The problem at this site is to cover a mostly nonpolar surface without ignoring the polar groups scattered through it. The target, a gp53-like domain-containing protein from Megamonas funiformis, offers a face of β-strands flanked by loops. Aliphatic and aromatic side chains dominate, but a lysine, asparagines and the backbone of the strands also need suitable partners. The binder is a 91-residue helical minibinder. Nobody measured binding here: both the structures and the effects of mutations described below are a prediction model's output.

Target sequence: LQENNFFRCSILPIVQWGYYAQANNTYNFPITFPNKCFNVILQYTDSANEICLAVISLSNKQFKSVCKGYNGVYRNSPIYMFSIGF

Starting binder sequence: MTKEEKEFLRFLKFALKVLEAAQKGQKKSPLNLDSKFKLVFKKDPKLKKEVEKFFKKKFLNSKVFKKQLAIQKQNIKEMKEMIEKLEKLDN

Structure prediction before any mutation:
Amino acid sequence: LQENNFFRCSILPIVQWGYYAQANNTYNFPITFPNKCFNVILQYTDSANEICLAVISLSNKQFKSVCKGYNGVYRNSPIYMFSIGF
Amino acid sequence: MTKEEKEFLRFLKFALKVLEAAQKGQKKSPLNLDSKFKLVFKKDPKLKKEVEKFFKKKFLNSKVFKKQLAIQKQNIKEMKEMIEKLEKLDN
Repeated sequence: LQENNFFRCSILPIVQWGYYAQANNTYNFPITFPNKCFNVILQYTDSANEICLAVISLSNKQFKSVCKGYNGVYRNSPIYMFSIGF
Repeated sequence: MTKEEKEFLRFLKFALKVLEAAQKGQKKSPLNLDSKFKLVFKKDPKLKKEVEKFFKKKFLNSKVFKKQLAIQKQNIKEMKEMIEKLEKLDN
């Protein structure tokens, strides 16, 4: 119950995580953040150390991830995800 | 400020610290070279510096990293704005 809530919305913290089979894809979060996703932290599962794994699009509903080697070739092993928002 | 707003302020500060730490880590250590290269670099620290400099430049200039940095910068800005608003209510 939110009396005198300056934001006029739920301010309940939400932490979400997941495992995704392909590093290059667009995924929905397990639950749509009611208001905003602040960050998405990704972990590549392959032992390769010459990759760039990044979130290139983010909303309260979904994120898009890309994983490329420094030579520009897509690398597509699974990823873990951790996200924080409200 | 309500109790729920005080707790949310603490959460925002924590979330901001997590995001800033993740961004700093990505900029500082773009590569984790395996142990075989660590021995080579131990014998030739000049080579280590040149290799790290080259890959750091390549990583920081990548289109993919720049897109992520833009998303992160916007979210950091928004979190700081929310923190400022809540702190003004307390003062």

In the starting model, helices 1 and 4 of the binder did most of the work. From helix 1, the binder's F8 lay against the target's I11 and F86, F11 met P13, I84 and G85, and L12 covered F38. From helix 4, I71 sat among V55, I56, S57 and L58, while M79 and M82 covered F38, with M82 also reaching F86. Polar contacts were threaded between them: Q68 hydrogen-bonded to the backbone of V55, N75 to K36 and to the backbone of F38, and E78 formed a salt bridge with K36. At the edge, F59 on helix 3 rested against C52 and Y70. This design was the first running best.

The first candidate combined A22L on helix 1 with L86P on helix 4. In the running best, A22 made only slight contact with the target's I41, and L86 had no lasting target contact. Together the mutations were predicted to weaken binding strongly, so the starting design was kept. The model gave no reliable placement for either new side chain. Proline interrupts the hydrogen bonding of a helix, which may have contributed, but the pair cannot show which mutation did the harm.

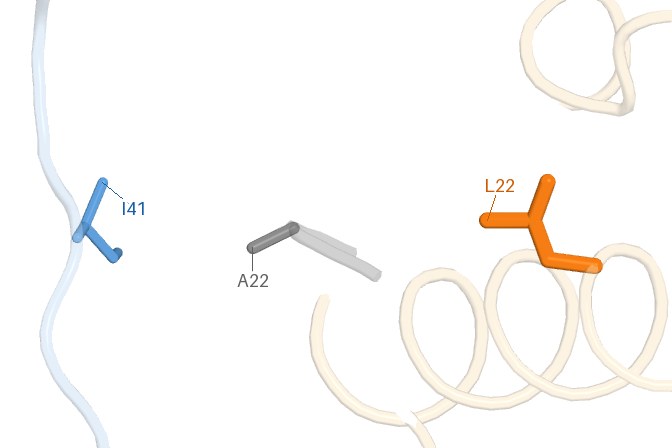
Close-up of A22L, with the old side chain in gray, the new one in orange and the target's I41 in blue; the variant is laid onto the earlier design's pose. Only one of the repeated predictions is pictured each time, with dashes for its possible hydrogen bonds; the text counts only contacts that most of the models share.

Next came A15P, alone, in the middle of helix 1. A15 was a small residue lightly touching the target's F38, N39 and I84. The predicted effect was strongly negative, and the running best did not change. Again no trustworthy pose emerged from which to read new contacts. The likely reason is proline's poor fit inside a helix, here the one that also carries F8, F11 and L12.

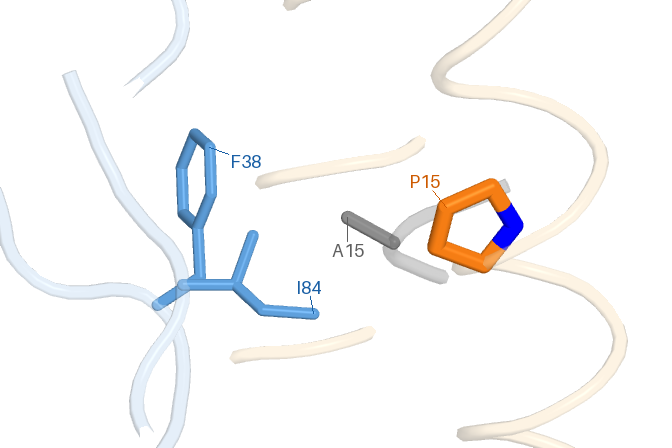
Close-up of A15P, with the target's F38 and I84, the variant laid onto the earlier design's pose.

The third candidate carried E5D, near the start of helix 1, where E5 lightly touched the target's I11. Aspartate keeps the negative charge but is shorter. The modelled interaction got weaker, and the mutation was not carried forward. D5 now grazed R8 instead. Farther away, the binder's N32 exchanged its contact with N49 for a hydrogen bond to the backbone of S47, and L33 settled against E50. These contacts do not account for the loss.

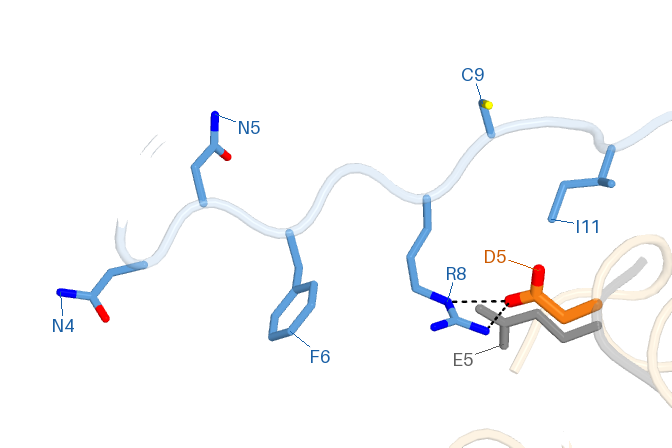
Close-up of E5D, with the target's N4, N5, F6, R8, C9 and I11.

Q68I tested a polar position in helix 4. Q68 lay against the target's A54 and hydrogen-bonded to the backbone of V55. Isoleucine was predicted to destabilize the complex severely, leaving the starting design in place. The new side chain had no dependable modelled position. A plausible reason is that isoleucine, though at home among nonpolar neighbors, cannot replace the glutamine side chain's hydrogen bond.

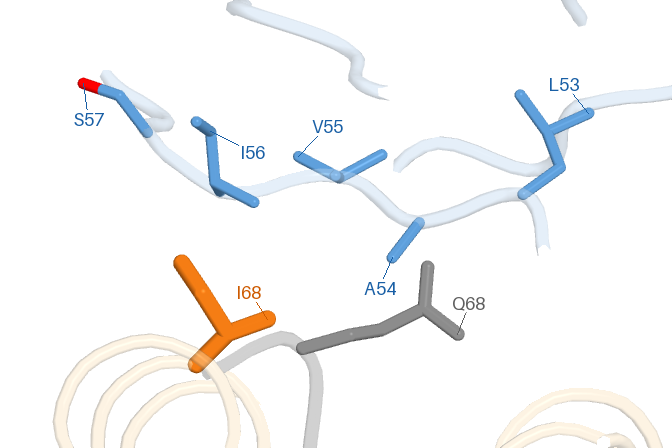
Close-up of Q68I, with the target's L53, A54, V55, I56 and S57.

The next candidate placed two tyrosines in the interface, V18Y on helix 1 and M82Y on helix 4. V18 had lain against the target's I84, and M82 against F38 and F86. The pair was predicted to weaken binding by a large margin, and neither mutation was kept. The model could not place the tyrosines with confidence. Their greater bulk may not have fitted these positions, but the two effects cannot be separated.

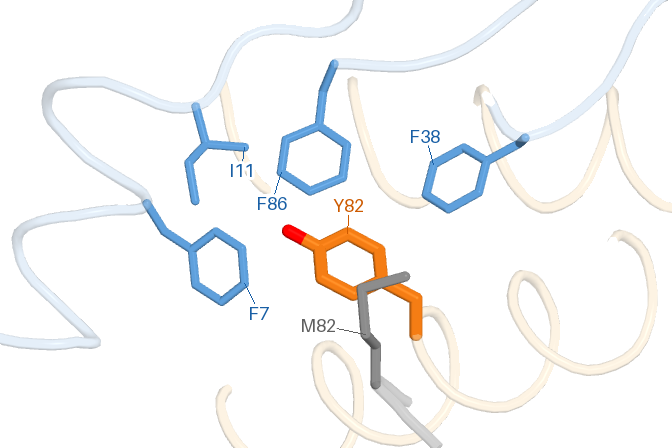
Close-up of M82Y, with the target's F7, I11, F38 and F86.

A22→H returned to a position on helix 1 already tried with leucine. The alanine there made only slight contact with I41. Histidine was predicted to strengthen binding, a clear gain, and A22H became part of the running best. H22 hydrogen-bonded to the target's N39 and lay against I41. The binder's L31 lost its firm contact with Y70, and E78 its contact with K36, yet the prediction still improved. Histidine probably helped by offering both a polar group and a ring surface where alanine offered little of either.

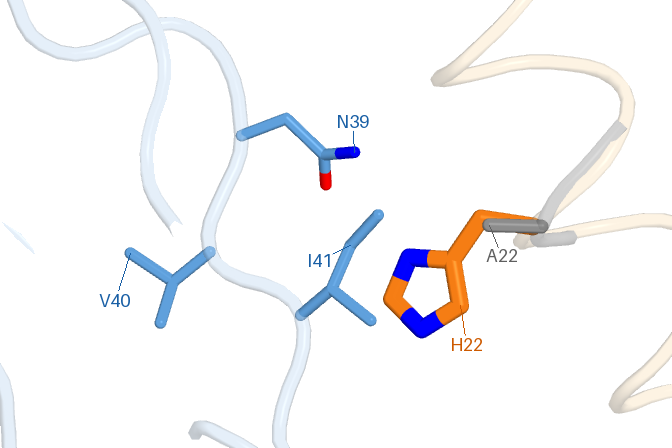
Close-up of A22H, with the target's N39, V40 and I41.

The following candidate paired H22Q with L33Y. H22 now held the contacts to N39 and I41 just described, while L33, in a loop, lightly touched the target's E50. The predicted effect was negative, and histidine stayed in the running best. Q22 still met I41 but hydrogen-bonded to the backbone of V40 rather than to N39, and Y33 touched E50 no more firmly than leucine had. Contact between the binder's L19 and N39 also disappeared, while N32 gained I51 and E78 regained K36. Losing the histidine's link to N39 may have mattered, though L33Y could also have contributed.

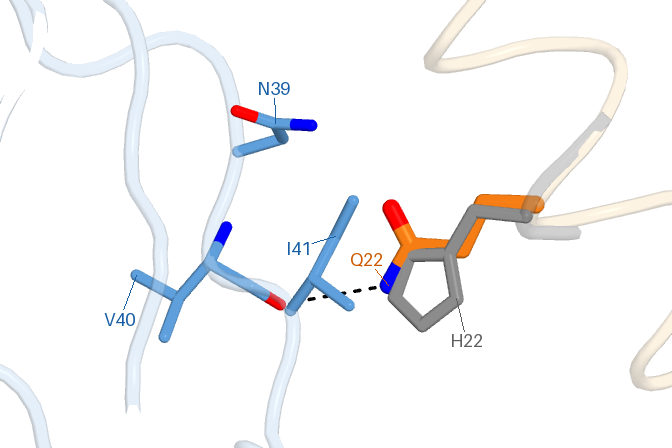
Close-up of H22Q, with the target's N39, V40 and I41.

L19I and K85E were then tried together. L19 on helix 1 lay against the target's N39; K85 on helix 4 rested along F6. The prediction was almost unchanged, and the running best stood. I19 kept its contact with N39, whereas E85 had no lasting target contact. M82 lost F7 and the binder's L89 lost F6, while E5 gained F7. Perhaps these shifts offset one another; the contacts alone cannot settle it.

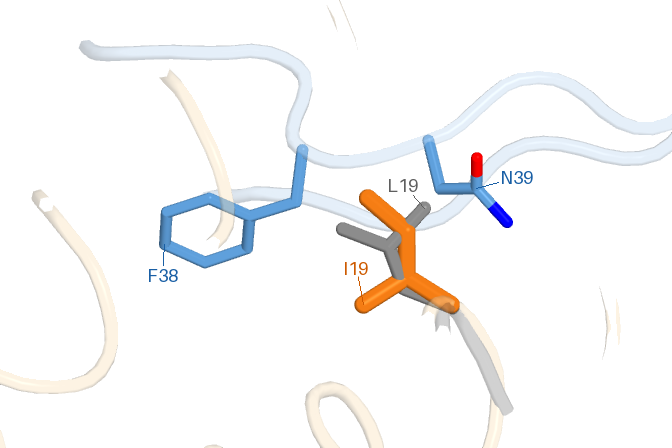
Close-up of L19I, with the target's F38 and N39.

Another pair joined F55M on helix 3 to M82K on helix 4. F55 lay against the target's Y70, and M82 against F7, F38 and F86. The complex was predicted to be destabilized, so both original residues remained. M55 kept the contact with Y70, but K82 only brushed F86. Contacts from the binder's F8 and L86 to F7, and from L89 to F6, were lost too. A charged lysine is a poor match for this aromatic cluster, a likely reason for the decline, although F55M was not tested separately.

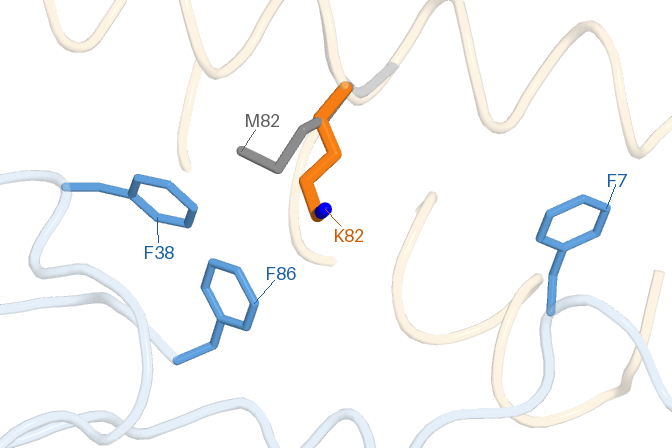
Close-up of M82K, with the target's F7, F38 and F86.

L19A came with L86K. L19 touched the target's N39, and L86, on helix 4, now lay against F6 and F7. The modelled interaction was essentially as strong as before, and the running best was retained. A19 still met N39, but K86 made no steady contact. F8 and M82 lost F7, L89 lost F6, and E78 gained K36. That last contact might have offset some of the lost nonpolar packing, but the pair does not reveal each mutation's share.

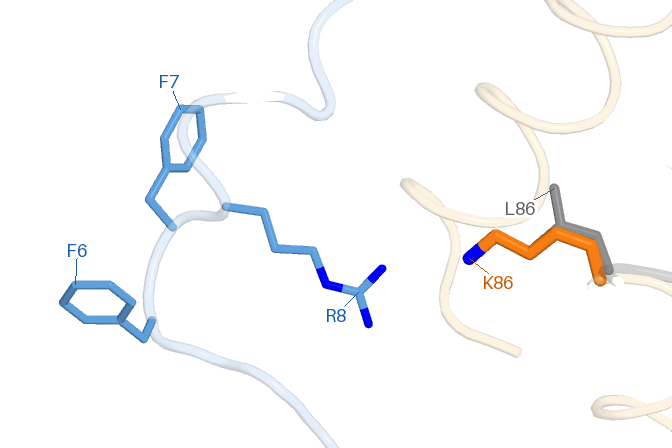
Close-up of L86K, with the target's F6, F7 and R8.

M82F then changed helix 4 alone, replacing a flexible methionine that contacted the target's F7, F38 and F86 with an aromatic residue. The predicted effect was strongly negative, and methionine was kept. F82 held on to F86 only. Elsewhere F8 gained P13 but lost F7, F11 lost G85, and H22 lost its hydrogen bond to N39; new contacts from A15 to I84 and from L19 to F38 did not compensate. The stiffer ring probably could not cover all three aromatic neighbors as methionine had.

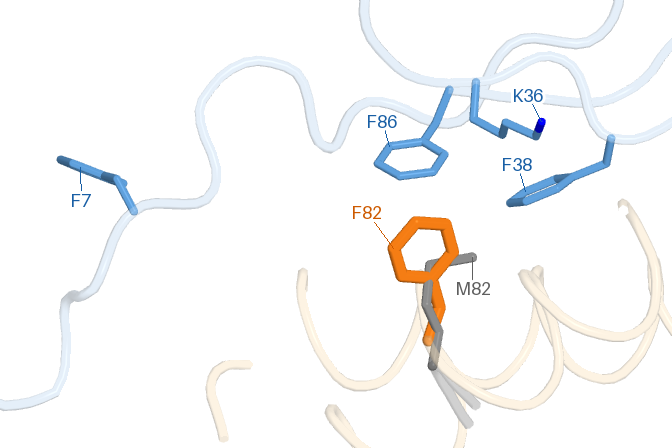
Close-up of M82F, with the target's F7, K36, F38 and F86.

N75D, also on helix 4, exchanged a neutral amide for a negative charge. N75 hydrogen-bonded to the target's K36 and to the backbone of F38, and lay against the F38 side chain. Aspartate was predicted to weaken binding greatly, and it was set aside. D75 formed a salt bridge with K36 and still touched F38, but the backbone hydrogen bond was gone, as were F8's contact with F7 and both L19's and H22's contacts with N39. The added charge attraction apparently did not make up for the lost hydrogen bond.

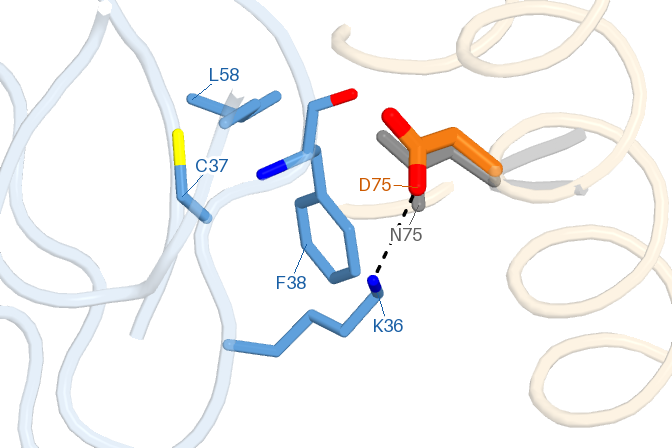
Close-up of N75D, with the target's K36, C37, F38 and L58.

Q26E made a similar exchange near the end of helix 1, where Q26 only grazed the target's L53. The modelled interaction became weaker, and glutamine remained. E26 touched L53 just as lightly, but the hydrogen bond between H22 and N39 was lost. That loss may be part of the reason; the contacts at position 26 itself do not explain the result.

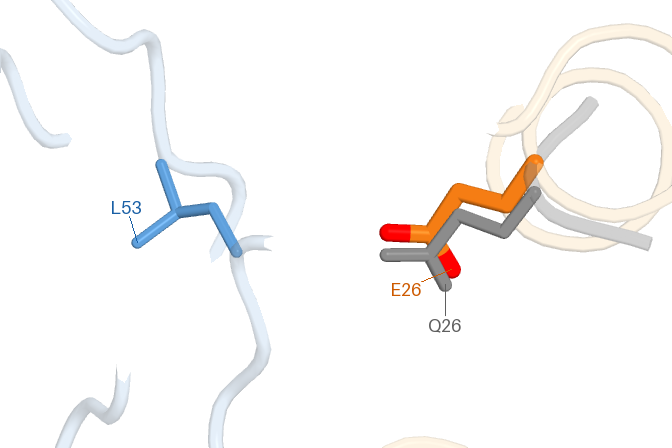
Close-up of Q26E, with the target's L53.

P30G and L86V were tried together. P30, in the loop after helix 1, lightly touched the target's I51, while L86 lay against F6 and F7. Binding was predicted to weaken severely, and neither mutation advanced. G30 and V86 both lacked steady contacts. F8 and M82 also lost F7, and H22 lost N39. Valine's shorter side chain may have reached the phenylalanines less well, but glycine's added flexibility in the loop could equally have mattered.

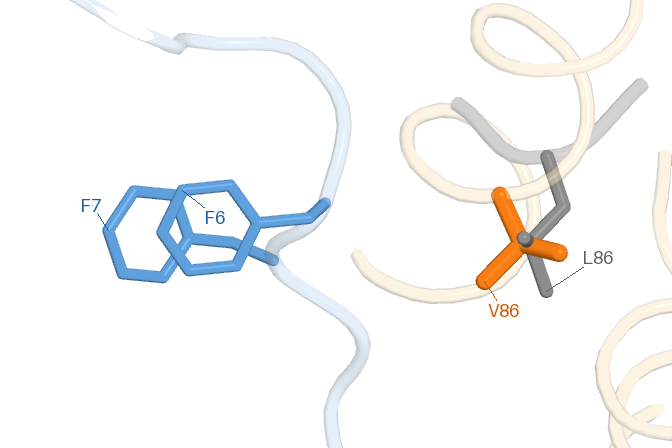
Close-up of L86V, with the target's F6 and F7.

F8M tested one of the aromatic anchors of helix 1. F8 lay against the target's F7, I11 and F86. Methionine was predicted to destabilize the complex strongly, and phenylalanine stayed. M8 kept F86 and gained P13, but lost F7 and I11. M82 and L86 also lost F7, and L89 lost F6. The likely reason is the loss of the broad, flat aromatic surface at this position.

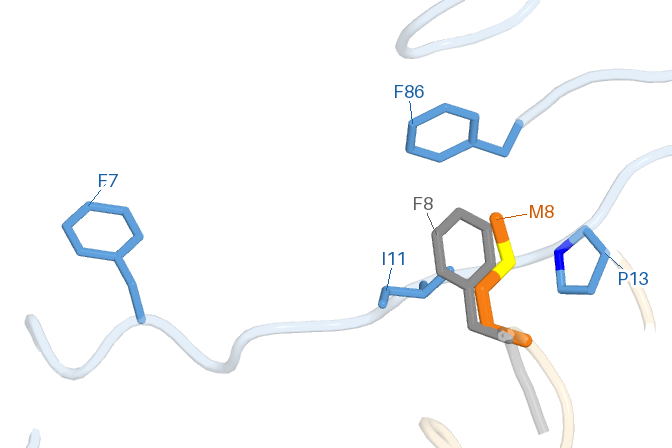
Close-up of F8M, with the target's F7, I11, P13 and F86.

The next candidate made two nonpolar residues polar: L31S in a loop and F54Q on helix 3. L31 lightly touched the target's E50, I51 and Y70, while F54 had no steady target contact. The pair was predicted to strengthen binding by a large margin, and both mutations entered the running best. S31 made no steady contact, but Q54 lay against Y70. The binder's K58 also reached Y70, and V64 met C52, while F55 lost Y70 and M82 lost F7. The fuller coverage of Y70 may explain the gain, but the two mutations were never separated.

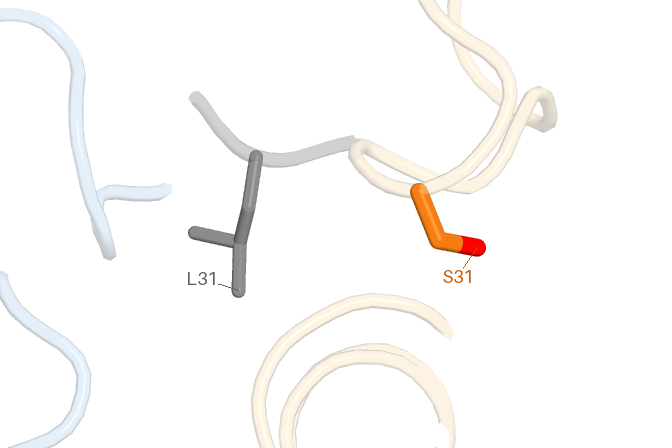
Close-up of L31S, with the old binder laid onto the new pose; no target residue is close enough to be drawn.

Finally L19I was tried alone, against this updated running best. L19 again lay against the target's N39. The predicted effect was negative, and leucine was kept. I19 made the same contact with N39, so the contacts do not explain the drop. Nor did the earlier pairing with K85E predict it: that result was nearly neutral, but in a different background and with a second mutation present.

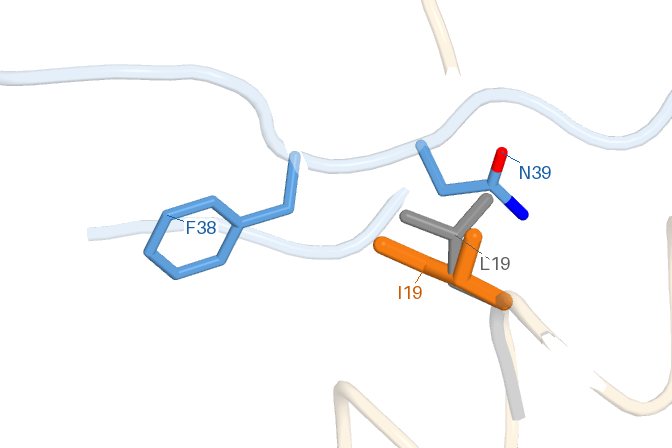
Close-up of L19I, with the target's F38 and N39.

The overall best design was therefore the one carrying A22H, L31S and F54Q, predicted to bind far more strongly than the start.

Final binder sequence: MTKEEKEFLRFLKFALKVLEAHQKGQKKSPSNLDSKFKLVFKKDPKLKKEVEKQFKKKFLNSKVFKKQLAIQKQNIKEMKEMIEKLEKLDN

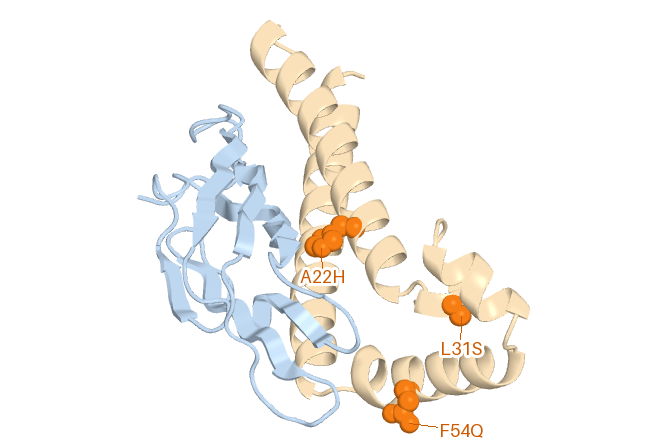
The whole final complex, with the target in pale blue, the binder in pale orange and the side chains that differ from the start as orange spheres.

What this target wants, according to these predictions, is a nonpolar grip with precisely placed polar contacts. On helix 1, F8, F11, L12 and V18 cover I11, P13, F38, I84, G85 and F86, with F8 also reaching F6. The predictions favor an aromatic residue at position 8, where methionine fared far worse. On helix 4, M82 spans F6, F38 and F86. Phenylalanine alone was strongly unfavorable there, and tyrosine and lysine appeared only in pairs that also lost ground. L86 and L89 extend the nonpolar cover over F6 and F7, but position 86 is less certain: valine and proline came in much weaker pairs, lysine in a nearly neutral one.

Between these anchors, polar side chains need the right shape and hydrogen-bonding ability, not just polarity or charge. Q68 reaches the backbone of V55 and N75 the backbone of F38; isoleucine at the first and aspartate at the second were both strongly unfavorable. E78 supplies the negative charge for K36. At position 22, histidine, which meets N39 and I41, is favored over alanine, while leucine and glutamine were tested only alongside other mutations.

Around Y70, F59, Q54 and K58 provide a mixed nonpolar and polar surface, though the credit for F54Q remains shared with L31S. The predictions advise against proline within helix 1, and against assuming that a similar residue is a safe substitute: E5D, Q26E and L19I alone were all unfavorable, for reasons the contacts leave largely open.